# Nanobody substitutions against a Streptomyces DUF2254 family protein

The surface this nanobody covers on its target, a DUF2254 family protein from Streptomyces, spans two helical stretches and a loop near the end of the chain. Small side chains there lie among glutamates, arginines and two tryptophans.

Target sequence, possibly one domain of the protein: MPADTSGFLTHVDEAALLNTAIETDSVVLIDRHPGSSLIAGTPLGAAWPRSGEPFSPDTRTRLAEEVPEAVRTGTERTDLQDVAFGLRQLTDIAAKALSPGVNDPTTAVHALSHSSALLCEMVRRDLGPRLLRDDHQRVRVVLRRPGLSDLLGLAVDQPLRYGAGEPAVLARIAMLLREVAWCGAPGQHPPITAALARLRSVIDTGDLDATERRRLTGLTESVDEALAGRWAPGRGD

Starting nanobody: QLQLVESGGGLVQAGGSMRLSCAASRNTSSWLMGWHRQAPGKQRELVAKILRDGTDYADSVKGRFTISRDNTKNTVYLQMNSLKVEDTAVYYCAAYDIIYSQDYWGQGTQVTVSS

Structure prediction before any mutation:
């Protein structure tokens, strides 16, 4: 289904989309989120019949008219688009700082600190896919949006890979996960737990001395405390 | 460095209300701020936290307590309504600077809820 106008997606009329999906007996996916760029004539998403039978020409026409009408655009960028852009920039800075020709873990740590601040600000926002259900709890509309897993990956995947031999970088990643766990809701813990598992694997297999490994293990345990709803007192190491 | 000074604690009857204040010695508008409490013989627990506009609460206080901030005064508040005897504890203000990974704690203020 093509977009009617160009701009930034600012709003989706969820009630209209749900009504259209129910009345056409379809599932509608919006594959753009608020804050994304829309170019007129490019696809917004897709719709599928629930029955498995192809749509009639009348139903196809109805979907093609009603779904774009439920989507509003504007010239303003959303907070999510700004944060994702900022995280990309900070990740690029950290990756460059950790390159063999530069080897500057202090700059990578500073970039991770700012990435953490952005993530903590966004973790309380309405992230991830939004599902609209009919009266029988069947999913009829899916609004695709980046979730915490996507944003964490953007922020930590490269610094974790390129900083695997740098205790300061690993420590800052642990503190980032703790901070995001402190700021987030319990439903957002699975992406944090997954990132923590990857960090632990790097700590266990890395070329670290016993003192460094013990300190890093303590930091990863503090992430477990944060996931349990506790803000452990003490200074960061 | 940062100093945090709590005020507003004291004795209150069950069902009553009380507001705690935490004054910071410098600008903390971009910091993670929170209230914790420790009852006798128990571990310190997070009660409420705030970062910019985002707030969160422990299940035991949700709907009864409200955390807020006044950035012009560098002050964070905890409004406590419908107080229960179980809310009796020392309440601590905490601040965390995400950029420098540094936390700070106040000295605590006693809240006692009588039946």

Numbering runs sequentially along each chain and follows no antibody scheme. Every structure and effect here is a computational prediction, with nothing measured in a lab.

At the start, the binder's CDR2 loop meets target C120, E121, R124 and W182. Its CDR3 loop reaches from target S113 and A117, past R172 and E179, to W231 and G234. CDR1 and several framework residues add contacts around target W182, W231 and P233. Each step is compared with the parent sequence, meaning the best design so far.

## Step 1: L32->Q and Q102->E

Pairing L32->Q in CDR1 with Q102->E in CDR3 is predicted to diminish binding sharply. In the parent sequence, L32 rests against target W182 and W231, while Q102 has no consistent partner. The variant cannot be placed reliably. A polar amide may suit the tryptophans less than leucine does, but either substitution could be responsible, and neither is kept.

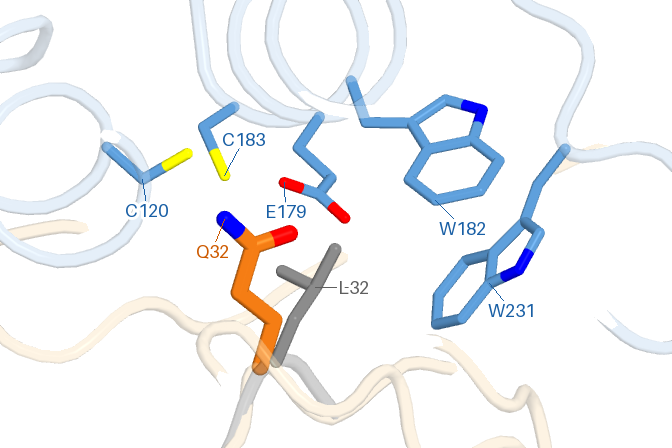
L32->Q overlaid on the parent pose near target W182 and W231, with the old side chain gray, the new one orange and target residues blue. Throughout, dashed lines are the polar contacts of just the one model drawn; the discussion ignores those that don't recur across predictions.

## Step 2: Y96->V

With Y96->V in CDR3, predicted binding is much weaker. The parent tyrosine hydrogen-bonds to target E179 and lies against E179, W182 and W231. No dependable binding mode emerges for valine, which lacks the hydroxyl and is probably too short to span these residues. Tyrosine stays.

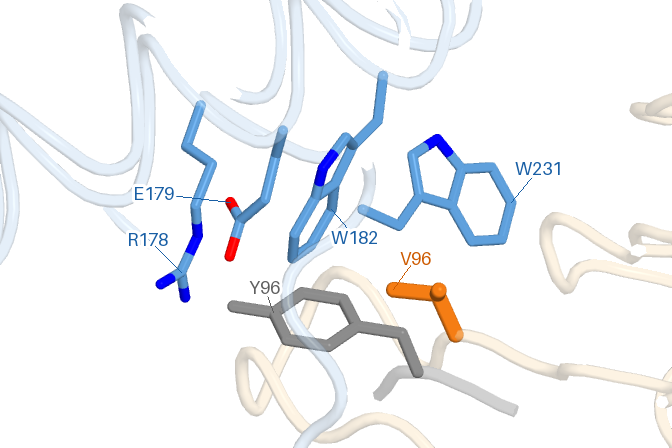
Y96->V beside target E179, W182 and W231.

## Step 3: Y96->F

Y96->F is predicted to be severely damaging and is dropped. Phenylalanine preserves the ring that meets the target's tryptophans, yet the binder's placement becomes uncertain. Only the hydroxyl is removed, which suggests that its hydrogen bond to target E179 matters.

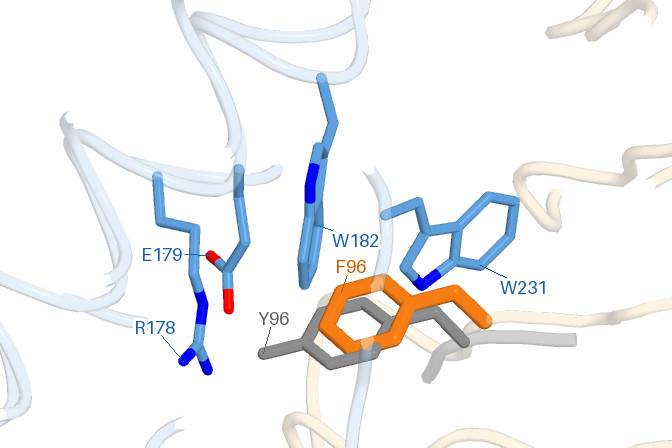
Y96->F with target R178, E179, W182 and W231.

## Step 4: Y96->L

Y96->L leaves predicted binding far weaker, so the parent sequence stands. The modelled complex is too uncertain to show new contacts. Leucine offers hydrophobic bulk, but that apparently cannot replace a flat ring against the target's tryptophans and a donor for its E179.

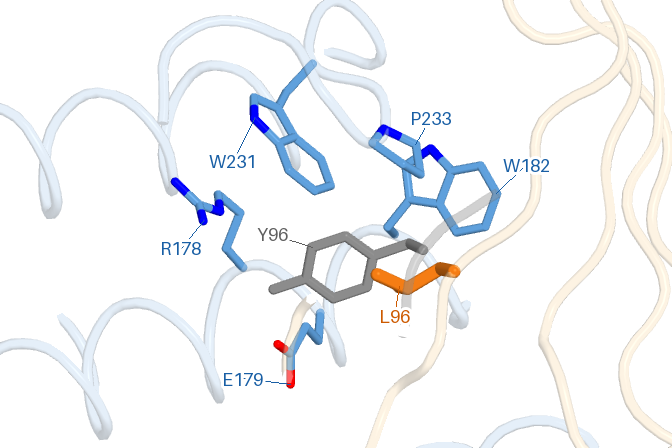
Y96->L among target E179, W182, W231 and P233.

## Step 5: R52->G

In CDR2, R52->G is predicted to diminish binding greatly and is discarded. The parent arginine forms a salt bridge with target E121, and the variant has no trustworthy pose. Glycine removes the positive charge and frees the backbone, either of which could unsettle this loop.

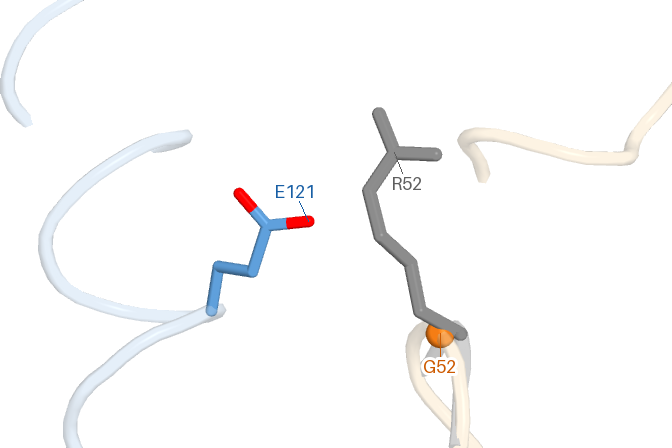
R52->G superimposed on the parent pose beside target E121.

## Step 6: A94->V

A94->V, at the base of CDR3, is predicted to be highly damaging. Alanine's methyl group sits against target W231, whereas the valine variant finds no convincing position. There may be too little room for a branched side chain next to the indole ring. Alanine is retained.

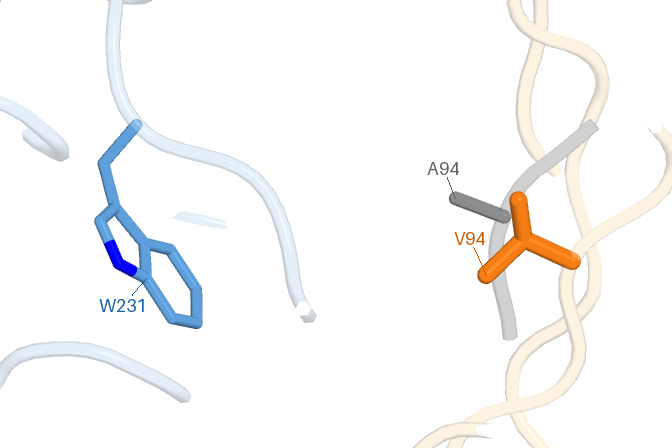
A94->V next to target W231.

## Step 7: D56->E and S101->D

Combining D56->E in CDR2 with S101->D in CDR3 makes predicted binding much weaker, and both are set aside. Binder D56 has no stable contact, while S101 only grazes target R172, M175 and E179. The variant's pose is unresolved. A new carboxylate near target E179 could be repelled, though the two substitutions are not tested apart.

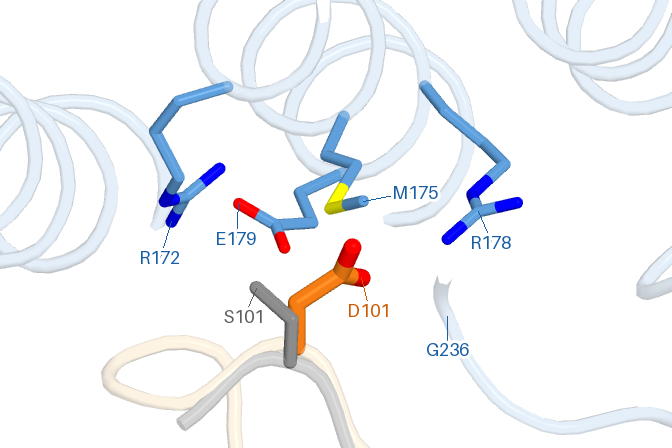
S101->D laid over the parent pose near target R172, M175 and E179.

## Step 8: G54->S

G54->S in CDR2 is predicted to boost binding. Glycine just brushes target R124, while serine settles against it. The small side chain plausibly fills a gap beside the arginine without crowding it. S54 enters the parent sequence.

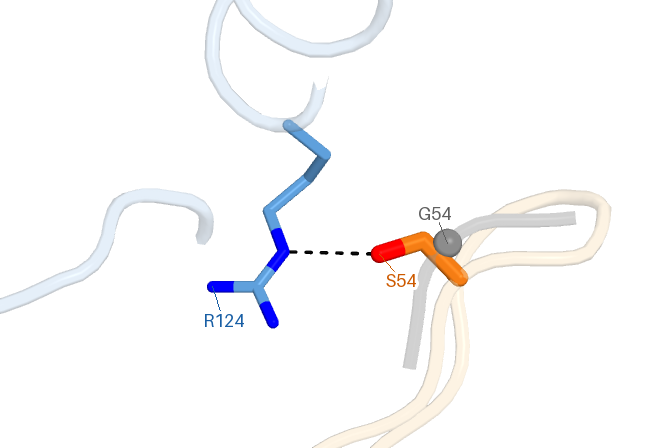
G54->S beside target R124.

## Step 9: R52->Y and D103->A

Together, R52->Y in CDR2 and D103->A in CDR3 are predicted to be very damaging, and the pair is rejected. In the parent sequence, R52 pairs with target E121, and D103 now only skims target residues 231 to 234. No reliable new contacts can be read. Tyrosine cannot form the salt bridge, so lost charge is a possible cause, as in step 5.

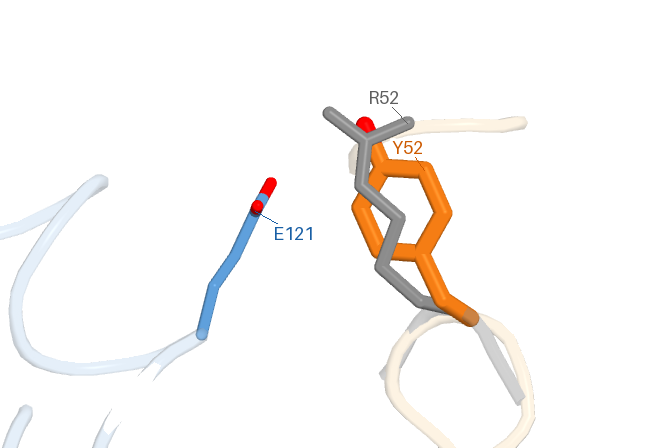
R52->Y overlaid on the parent pose next to target E121.

## Step 10: I99->T and D103->Q

The CDR3 substitutions I99->T and D103->Q give weaker predicted binding. Threonine keeps the backbone hydrogen bond to target S113 but loses isoleucine's contact with H114. Glutamine engages the target loop more than aspartate does, lying against W231 and hydrogen-bonding to it and to the A232 backbone. Meanwhile, binder Y96 loses its contact with target W231. The lost packing may outweigh the added bonds, and neither substitution is adopted.

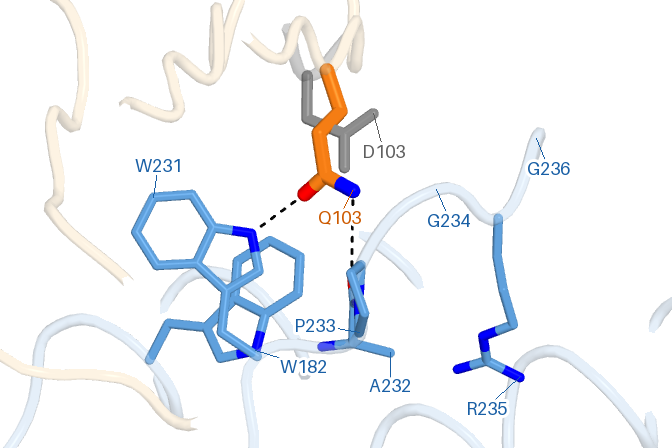
D103->Q with target W182 and the loop from W231 to G236.

## Step 11: Y100->E and D103->A

Y100->E with D103->A, both in CDR3, is predicted to be advantageous. Binder position 100 has no lasting target contact before or after. A103 rests on target P233, which the aspartate hardly reaches. Binder Y96 also gains contact with that proline, and framework W105 hydrogen-bonds to its backbone.

A small, uncharged residue at 103 may let the target loop sit closer, although an indirect contribution from binder E100 cannot be excluded. The result also points to R52->Y as the likelier problem in step 9. E100 and A103 both carry forward.

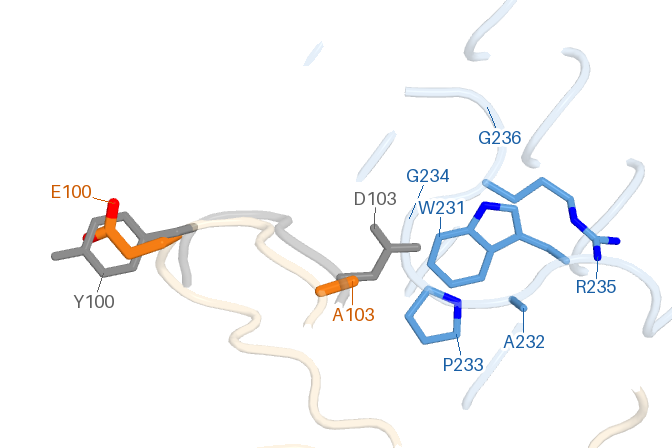
D103->A and Y100->E with the target loop from W231 to G236.

## Step 12: Y96->S

Y96->S is predicted to diminish binding steeply and is not kept. The parent tyrosine now touches target E179, W231 and P233, still hydrogen-bonding to E179. The serine variant has no well-defined placement. Its hydroxyl presumably sits too near the backbone to do the same job, and there is no ring for packing.

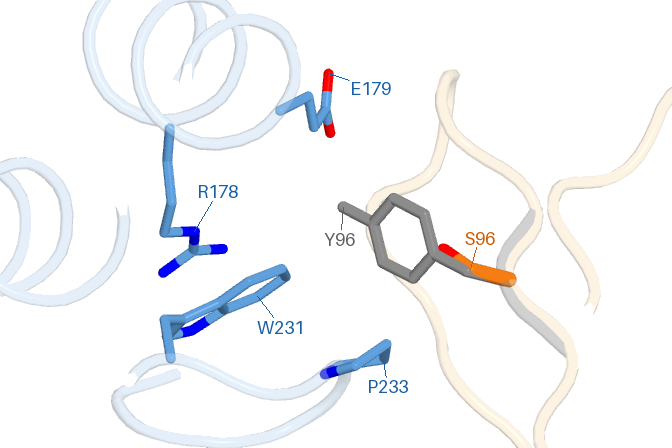
Y96->S superimposed on the parent pose near target E179, W231 and P233.

## Step 13: S54->R and Y96->F

With S54->R in CDR2 and Y96->F in CDR3, predicted binding is far weaker. Arginine contacts target R124 as serine does, but brings like charges together. Phenylalanine lies against target E179, W182 and W231, losing the P233 contact and the hydrogen bond to E179. Binder W105 also loses its bond to the target backbone.

New contacts, from binder L51 to target C183 and a hydrogen bond from binder S101 to target E179, apparently do not compensate. The missing hydroxyl fits step 3, though the arginine may share the blame. The parent sequence is unchanged.

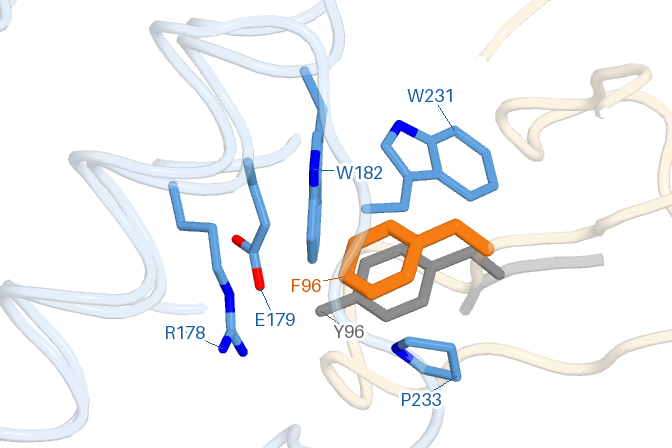
Y96->F among target E179, W182, W231 and P233.

## Step 14: L51->Y

L51->Y in CDR2 yields stronger predicted binding. Tyrosine preserves leucine's contacts with target C120 and E121 and adds a hydrogen bond to the backbone of target A117. The gain likely comes from a ring that covers the same helical patch while carrying a donor farther along it. Y51 joins the parent sequence.

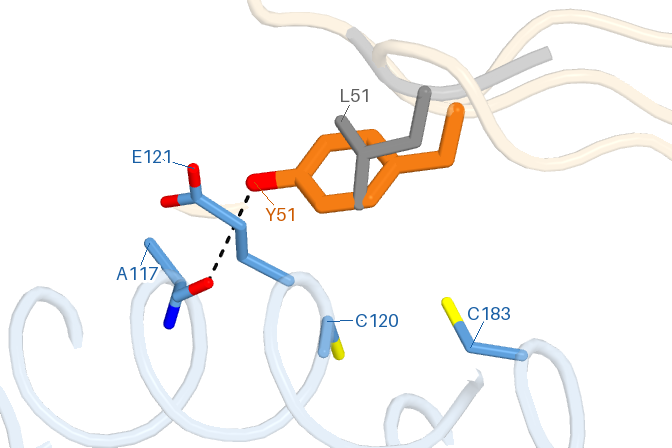
L51->Y near target A117, C120, E121 and C183.

## Step 15: I98->H

I98->H in CDR3 is predicted to be strongly damaging. Histidine retains the contacts with target A117, C120 and E179 and the backbone hydrogen bond to R172, losing only S116. That hardly explains so large an effect. A polar ring may fit poorly where a branched hydrocarbon sits, and isoleucine stays.

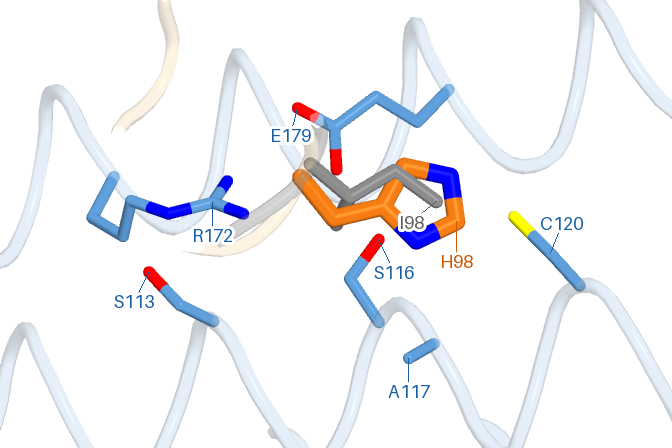
I98->H with target S116, A117, C120, R172 and E179.

## Step 16: I99->V

I99->V in CDR3 is predicted to be tolerated, with binding essentially unchanged. Valine keeps the backbone hydrogen bond to target S113 but gives up packing against S113 and H114, which suggests that this packing contributes little. With no clear gain, isoleucine remains.

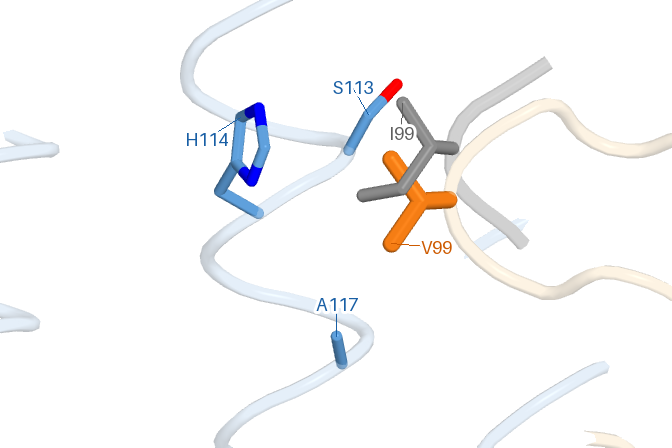
I99->V beside target S113, H114 and A117.

## The final design

The best design comes from step 14 and carries G54->S, Y100->E, D103->A and L51->Y. Its predicted binding is much stronger than that of the starting nanobody, and its interface is modelled with confidence.

Final nanobody: QLQLVESGGGLVQAGGSMRLSCAASRNTSSWLMGWHRQAPGKQRELVAKIYRDSTDYADSVKGRFTISRDNTKNTVYLQMNSLKVEDTAVYYCAAYDIIESQAYWGQGTQVTVSS

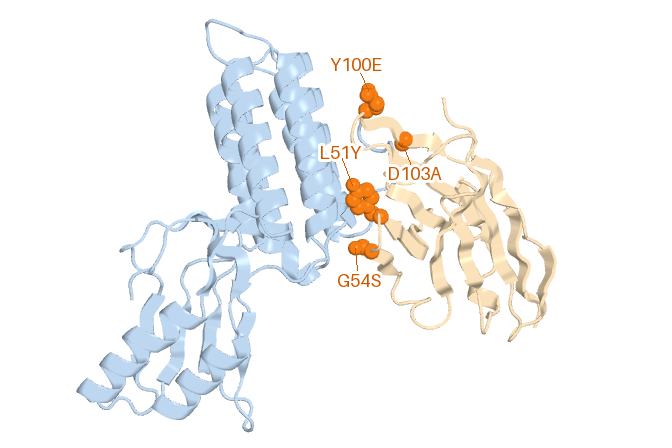
The whole final complex, with the target pale blue, the binder pale orange and side chains that differ from the start as orange spheres.

## What this target wants from a binder

The predictions favor tyrosine at binder position 96, with its hydroxyl on target E179 and its ring against W231 and P233. Nearby, they prefer alanine at 94 and isoleucine at 98. Alanine at 103, advantageous alongside E100, joins binder W105 on target P233. Position 99 bonds to target S113 through its backbone and accepts isoleucine or valine.

In CDR2, they favor tyrosine at 51 to reach the target A117 backbone and serine at 54 against target R124, which also forms a salt bridge with binder D56 in the final model. Binder R52 seems worth preserving, although its salt bridge to target E121 is not among the final contacts. Binder L32 and K49 meet target W182 in both the starting and final models, but neither is tested alone.

The predictions argue against losing either the ring or the hydroxyl at 96, and against valine at 94, histidine at 98 or glycine at 52. Paired substitutions give more tentative warnings about a polar residue at 32, an acid at 101 and tyrosine at 52. Added hydrogen bonds appear most useful when the existing packing and the bond from binder Y96 to target E179 survive.